Q: The target is Cmr5, a bacterial protein associated with the CRISPR type III-B module, and the binder is a nanobody.

Target sequence: MKNIDLACAECGNKLAEIEGLEASLVNETLAVLLEQGLYSMFLFLESRGSIRKDPAKKMGQNIFSFLKDQISDIGTEDNALNSIRKNFQNDPAKLFWGKDITEKALVYARYHIRAKVKDKKNELESP

Starting nanobody: DVQLQASGGGSVQAGGSLRLSCVASQNIEDFVIMGWYRQVPGSQRERVALIIDDQTYYAGSVEGRFTISRDNAKNSIYLQMNNLKPEDSAVYYCRALDLGSYWGQGTQVTVSS

Predicted starting complex, target first:
């Protein structure tokens, strides 16, 4: 298992670089995760439509790939919802851990996005 | 270390109102998420309200009755609780989240029928 703080930071950076990803989508994803848990978060991401569909899909894929790297007993499913349903349903500790590290990764993503917004604001306000 | 001090709890009759306050020891603009949770003995802490940037989120059971707000100048968040019900009785905790997770000590809210 690699350093979990660095792994969360790397995931966050990858999320923040997703084309078309807005801070509001990350905020909504965090809110769903914190209120309803990991399964609901992936369902929320898979249910986005219109211009949010591609960023949400990439977000879910990156988070699931991150979870596969950090959780050794995640199964062989290629779909986050199937994996959680089959491999987490009787393992509250695994669900808690997956939620905790996903939360940290999303916090890192928000920091990276906040920094990018400040950089763009400074550029636009410079003559 | 981040310190969070929650206050404003007390006893109130059903239908009444209370305002909870949470004062942070550092600039609250540094946190990604702040919010309020509550816990009834024997149960897990329940998320009540979150504030992320300028966006607010509420548990369905309190939506329309509770309002979370932030005052950066006072390093505080608030929970205005209106039309209180006996089922709102709990210990209320404020939470701040950045790369760490920080909790206040809690403040008791008791709603009598």
């Amino acid at each position: 298992m690699k350093n979990i703080d660095l792994a969360c930071a790397e995931c966050g950076n990858k999320l923040a670089e997703i084309e078309g990803l807005e801070a509001s989508l990350v905020n909504e994803t965090l809110a769903v995760l914190l209120e309803q848990g990991l399964y609901s978060m992936f369902l929320f991401l898979e249910s986005r439509g219109s211009i949010r569909k591609d960023p949400a899909k990439k977000m879910g894929q990156n988070i699931f790939s991150f979870l596969k790297d950090q959780i050794s007993d995640i199964g062989t499913e290629d779909n986050a919802l199937n994996s959680i349903r089959k491999n987490f349903q009787n393992d509250p500790a695994k669900l808690f851990w997956g939620k905790d590290i996903t939360e940290k990764a999303l916090v890192y993503a928000r920091y990276h996005i906040r920094a990018k917004v400040k950089d763009k604001k400074n550029e636009l306000e410079s003559p | 270390d981040v310190q969070l001090q929650a206050s404003g709890g007390g006893s109130v009759q059903a239908g009444g109102s209370l305002r909870l306050s949470c004062v942070a020891s550092q600039n609250i603009e540094d946190f990604v998420i702040m919010g309020w949770y509550r816990q009834v003995p024997g149960s897990q802490r329940e998320r009540v309200a979150l504030i992320i940037d300028d966006q607010t989120y509420y548990a369905g059971s309190v939506e329309g009755r509770f309002t979370i707000s932030r005052d950066n100048a006072k390093n505080s968040i608030y929970l205005q609780m209106n039309n209180l019900k006996p089922e709102d009785s709990a210990v209320y905790y404020c939470r701040a989240l950045d790369l760490g997770s920080y909790w206040g000590q809690g403040t008791q809210v008791t709603v009598s029928s």

How does it sit?

A: Across a helical surface. With each chain numbered sequentially, CDR1 meets the target's Leu30, Leu34, Arg110 and Tyr111, CDR2 gathers around its Asn27, and CDR3 covers its Glu103, Val107 and Tyr108. The structures and every effect on binding are computational calls, not measurements.

Q: The first mutant takes the binder's Ile52 to Ser and Asp98 to Gly. Ile52 rests on the target's Asn27, and Asp98 grazes its Val107 and Tyr111. What's the binding verdict?

A: Favorable: stronger predicted binding, so both substitutions stay. Ser52 hydrogen-bonds to Asn27, Gly98 still makes little contact, and the binder's Asp30 gains a backbone hydrogen bond to Tyr111. Either substitution could be responsible.

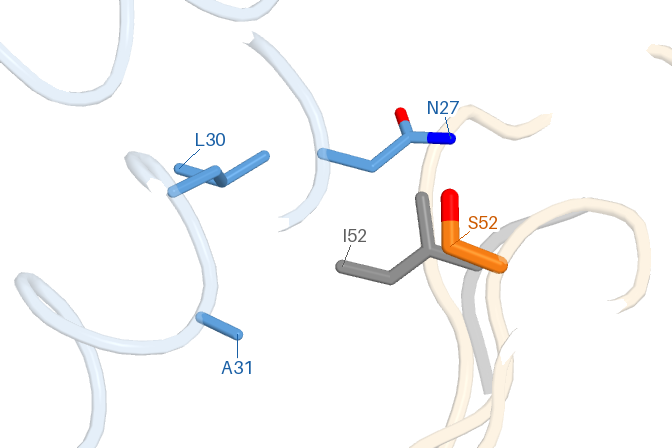
Ile52 to Ser beside the target's Asn27, Leu30 and Ala31, with the old side chain gray, the new one orange and target residues blue. Only one of the repeated predictions is pictured each time, with dashes for its possible hydrogen bonds; only those that persist from model to model count as bonds in the text.

Q: How would binding shift if Ser52, hydrogen-bonded to the target's Asn27, became His?

A: It would likely weaken greatly, and no reliable pose emerges. The ring may not fit against the helix. Ser stays.

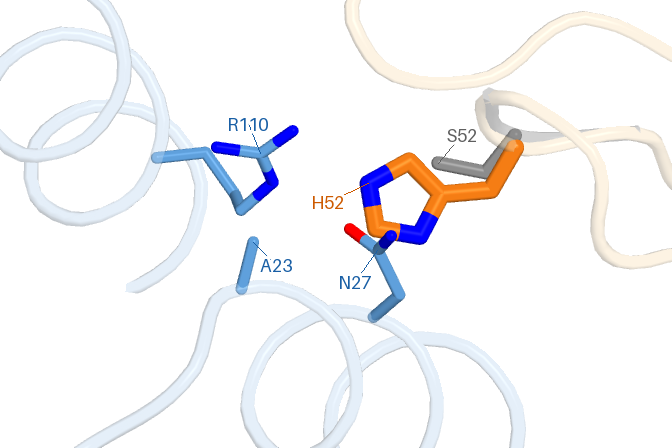
Ser52 to His, overlaid on the earlier pose, near the target's Ala23, Asn27 and Arg110.

Q: Leu97 touches the target's Leu34, Glu103 and Val107. Predict the consequence of Leu97 to Arg.

A: Probably stronger engagement, and Arg is kept. It gives up Leu34 but still lies against Val107 and adds a salt bridge to Glu103. Its long stem and charged tip seem to suit this partly nonpolar, partly acidic patch.

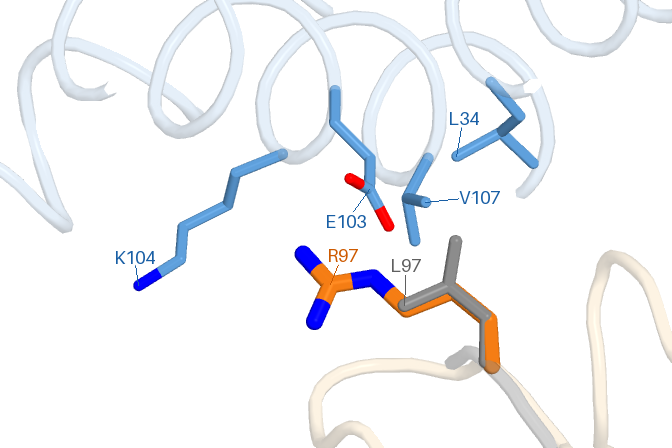
Leu97 to Arg among the target's Leu34, Glu103, Lys104 and Val107.

Q: Asp53 hydrogen-bonds to the target's Asn27 and pairs with its Arg110. What's the verdict on Asp53 to Thr?

A: Unfavorable: much weaker predicted binding, with no dependable pose. Thr cannot form the salt bridge, which this particular design may rely on. Asp stays.

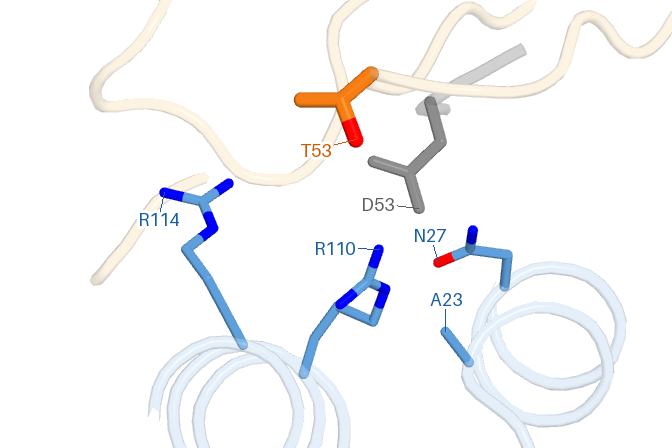
Asp53 to Thr near the target's Ala23, Asn27, Arg110 and Arg114.

Q: Phe31 makes a backbone hydrogen bond to the target's Arg114. How would Phe31 to Gly shift binding?

A: It would likely weaken sharply, so Phe remains. The model cannot place this mutant with confidence. Gly still has a backbone to offer, so the ring may matter for holding CDR1 in shape.

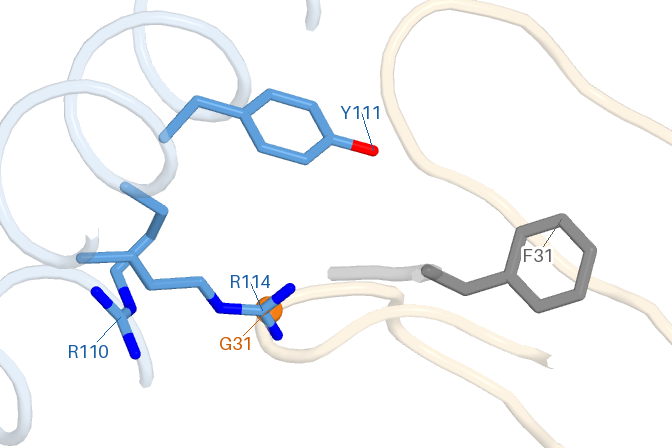
Phe31 to Gly, overlaid on the earlier pose, by the target's Arg110, Tyr111 and Arg114.

Q: Val32 nestles against the target's Val107, Arg110 and Tyr111. What does Val32 to Pro do to engagement?

A: It probably becomes far weaker, and Val is retained. The pose is uncertain; proline restricts the backbone and could distort the loop.

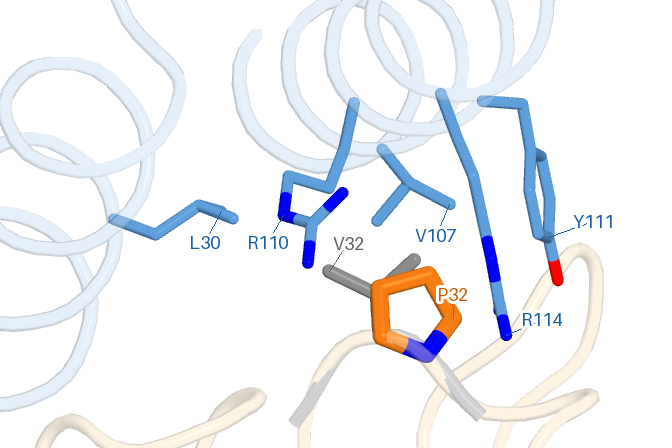
Val32 to Pro among the target's Leu30, Val107, Arg110, Tyr111 and Arg114.

Q: Gly98 skims the target's Val107 and Tyr111, while Leu99 leans on its Tyr108 and Tyr111. What's the verdict on Gly98 to Tyr with Leu99 to Phe?

A: Unfavorable: predicted binding falls steeply, and both are dropped. No convincing pose appears. Two added rings might crowd CDR3 against the helix.

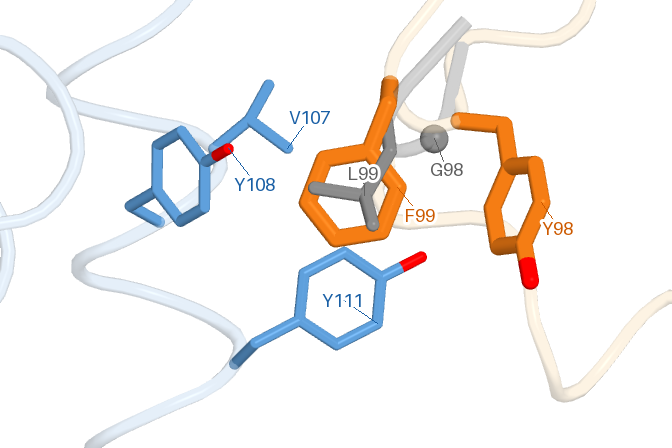
Gly98 to Tyr and Leu99 to Phe facing the target's Val107, Tyr108 and Tyr111.

Q: Val32 and Gly98 both border the target's Val107 and Tyr111. How would binding shift with Val32 to Glu and Gly98 to Ile?

A: It would likely weaken greatly, with no trustworthy pose, so neither is kept. A buried charge at 32 or bulk at 98 could be the cause.

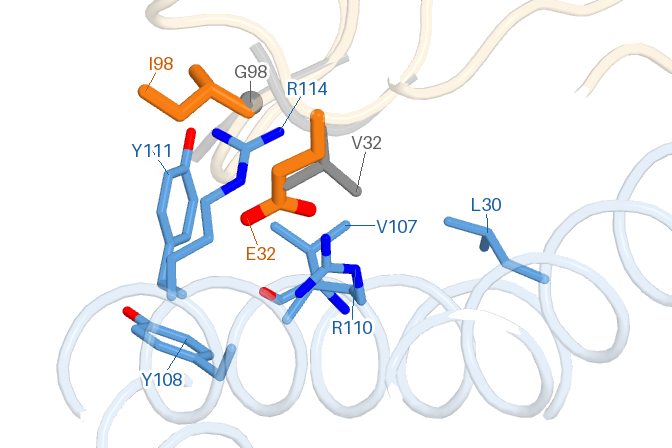
Val32 to Glu and Gly98 to Ile, overlaid on the earlier pose, near the target's Val107, Arg110 and Tyr111.

Q: Asp53 holds the target's Asn27 and Arg110, and Gln55 hydrogen-bonds to Asn27 and its Ser24 backbone. Predict the consequence of Asp53 to Glu with Gln55 to Lys.

A: Probably much weaker engagement; both are discarded. Glu53 keeps the Arg110 salt bridge and Lys55 forms one with the target's Glu28, but both lose their hydrogen bonds to Asn27. The binder's Asp54 picks one up, while Phe31 lets go of Arg114. The longer side chains seem to shift the fit.

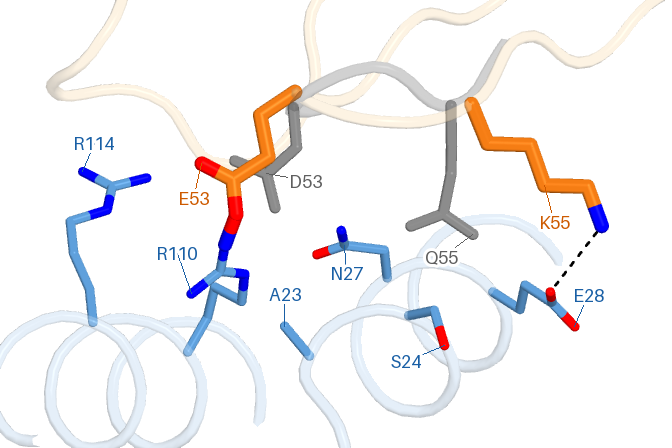
Asp53 to Glu and Gln55 to Lys around the target's Ser24, Asn27, Glu28 and Arg110.

Q: What's the verdict on Val32 to Ile, where Val touches the target's Val107, Arg110 and Tyr111?

A: Indifferent: no real predicted change, so Val stays. Ile reaches the target's Arg114 but loses Val107, apparently an even trade.

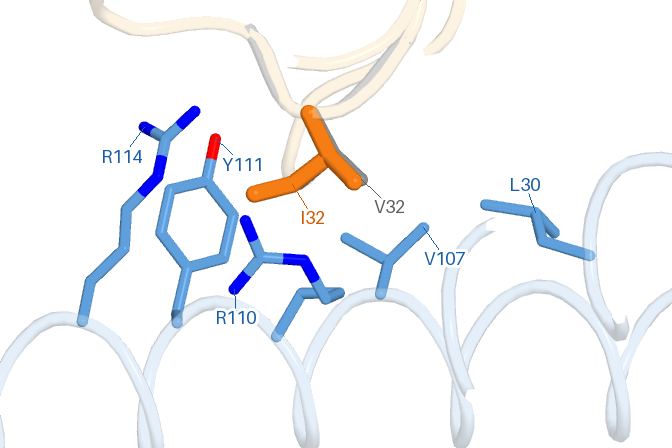
Val32 to Ile among the target's Val107, Arg110, Tyr111 and Arg114.

Q: Asp30 has a backbone hydrogen bond to the target's Tyr111, and Asp53 engages its Asn27 and Arg110. How would Asp30 to Glu with Asp53 to Gln shift binding?

A: It would likely weaken severely, and neither carries forward. No pose is dependable. Gln53 is longer and uncharged, which may hurt, though Glu30 could share the blame.

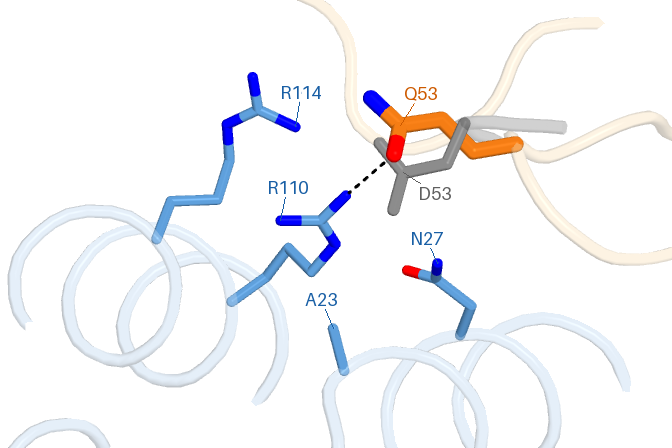
Asp53 to Gln near the target's Ala23, Asn27, Arg110 and Arg114.

Q: Ile33 contacts the target's Leu30 and Leu34, and Leu99 its Tyr108 and Tyr111. What follows from Ile33 to Leu with Leu99 to Phe?

A: Probably weaker engagement, so both are set aside. Each keeps its partners, and the binder's Gln55 loses its hydrogen bond to the target's Ser24. These contacts do little to explain the decline.

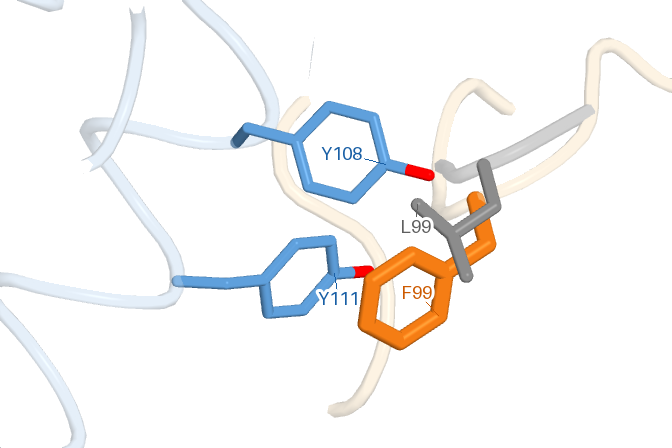
Leu99 to Phe against the target's Tyr108 and Tyr111.

Q: Ser52 hydrogen-bonds to the target's Asn27. What's the verdict on Ser52 back to Ile?

A: Favorable: stronger predicted binding, making this the best design so far. Ile rests on Asn27 without the hydrogen bond, and the binder also loses Gln55's bond to the target's Ser24 and Arg97's contact with Val107. The contacts don't explain the gain. It hints that Gly98 drove the first improvement, though Arg97 has since changed the setting.

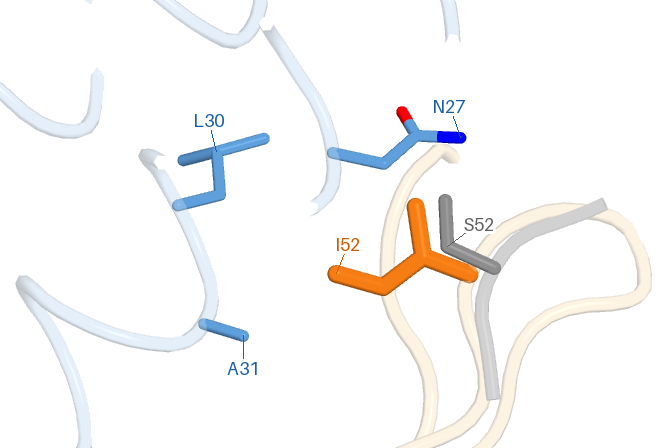
Ser52 to Ile beside the target's Asn27, Leu30 and Ala31.

Q: Val32 sits on the target's Val107, Arg110 and Tyr111, and Tyr57 on its Glu28 and Ala31. How would binding shift with Val32 to Ile and Tyr57 to Phe?

A: It would probably strengthen, and both are kept. Ile32 adds the target's Arg114, and Phe57 adds Asn27. Since Ile32 alone made no difference earlier, Phe57 is the likelier contributor, perhaps settling closer without the hydroxyl.

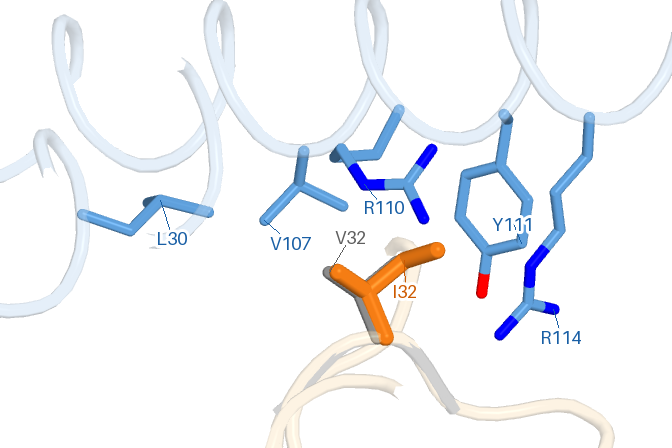
Val32 to Ile among the target's Val107, Arg110, Tyr111 and Arg114.

Q: Gln55 touches the target's Ser24 and hydrogen-bonds to its Asn27; Phe57 covers Asn27, Glu28 and Ala31. Predict the consequence of Gln55 to Arg with Phe57 to Ile.

A: Probably weaker engagement, so neither stays. Arg55 leaves Asn27 for a salt bridge with Glu28, Ile57 moves toward the target's Leu34 and Glu35, and CDR1 loses contacts with Arg114. As with Lys55, pairing with Glu28 may pull the binder out of position, but neither was tried alone.

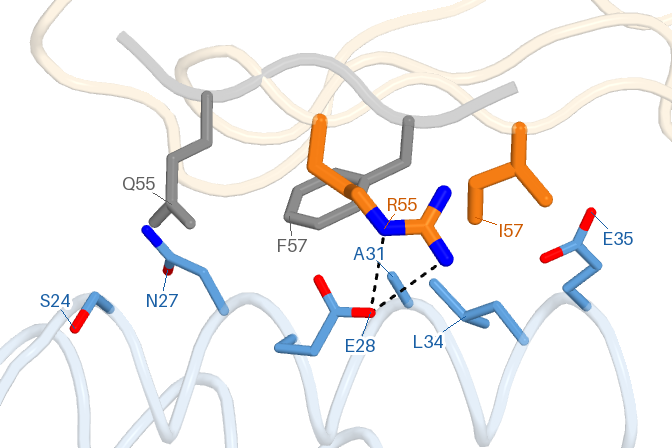
Gln55 to Arg and Phe57 to Ile along the target's Ser24, Asn27, Glu28, Ala31, Leu34 and Glu35.

Q: Asp53 still holds the target's Asn27 and Arg110. What's the verdict on Asp53 to Thr in the best design so far?

A: Indifferent: no real predicted change, and Asp stays. Thr hydrogen-bonds to both partners, and the binder's Ile52 gains contacts with the target's Asn27, Leu30 and Ala31, while CDR1 loses some with Arg114. This substitution was very costly earlier, so Ile52, Ile32 or Phe57 may have made the salt bridge dispensable.

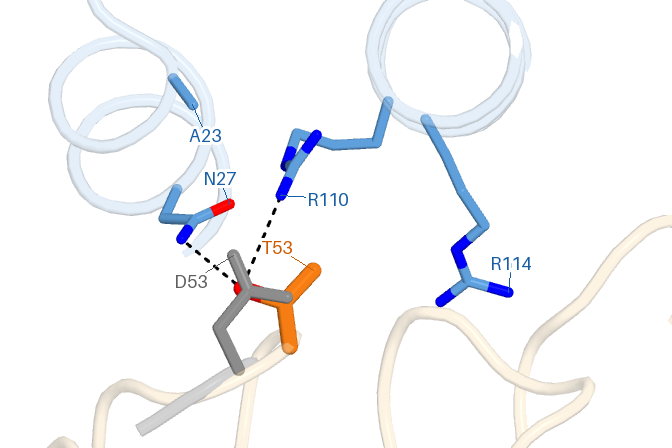
Asp53 to Thr near the target's Ala23, Asn27, Arg110 and Arg114.

Q: Ile32 touches the target's Val107, Arg110, Tyr111 and Arg114. How would Ile32 to Val shift binding?

A: It would probably not shift, and Ile remains. Only the Arg114 contact goes, which points to Phe57 as the source of the earlier joint gain.

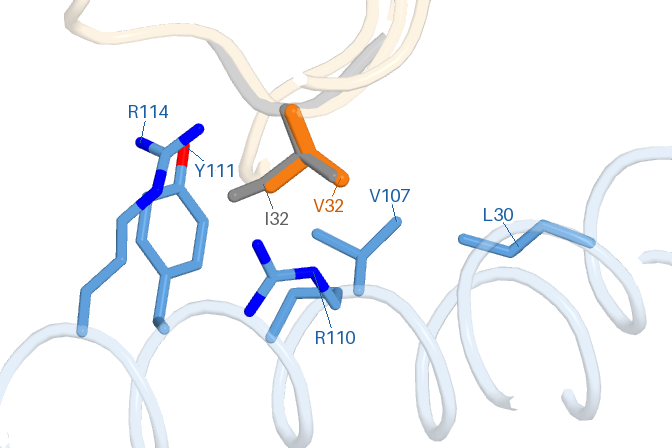
Ile32 to Val among the target's Val107, Arg110, Tyr111 and Arg114.

Q: Which design comes out best overall?

A: The one with Val32 to Ile, Tyr57 to Phe, Leu97 to Arg and Asp98 to Gly. It is predicted to bind far better than the start, with a confidently modelled interface.

Final nanobody: DVQLQASGGGSVQAGGSLRLSCVASQNIEDFIIMGWYRQVPGSQRERVALIIDDQTFYAGSVEGRFTISRDNAKNSIYLQMNNLKPEDSAVYYCRARGLGSYWGQGTQVTVSS

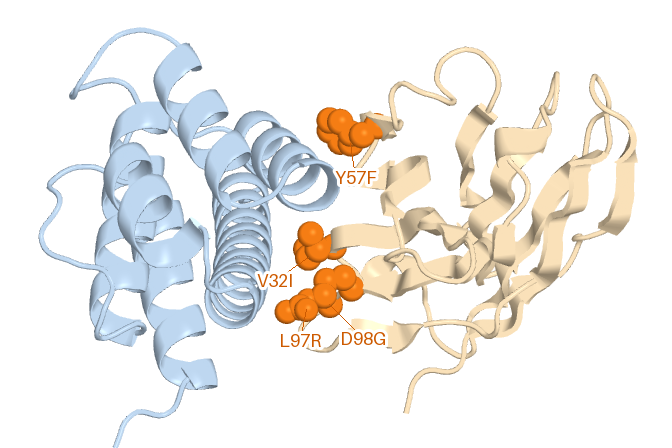
The whole final complex, with the target pale blue, the binder pale orange and side chains that differ from the start as orange spheres.

Q: What does this target want from a binder?

A: The predictions favor Arg at binder position 97, joining Arg95 at the target's Glu103, and Phe57 over its Asn27, Glu28 and Ala31. Around Asn27 they favor Ile52, Gln55 and a short polar residue at 53, most dependably Asp, which also pairs with Arg110. The target's Val107, Tyr108 and Tyr111 suit Val or Ile at 32, Gly98 and Leu99, while Phe31 appears to support CDR1. Ile33, Leu50 and framework Arg47 cover the target's stretch from Leu30 to Glu35.

They argue against Gly31, Pro32 and His52. More tentatively, since these came only in pairs, they disfavor Glu32, longer side chains at 53, positive charge at 55, and added bulk at 98 or 99.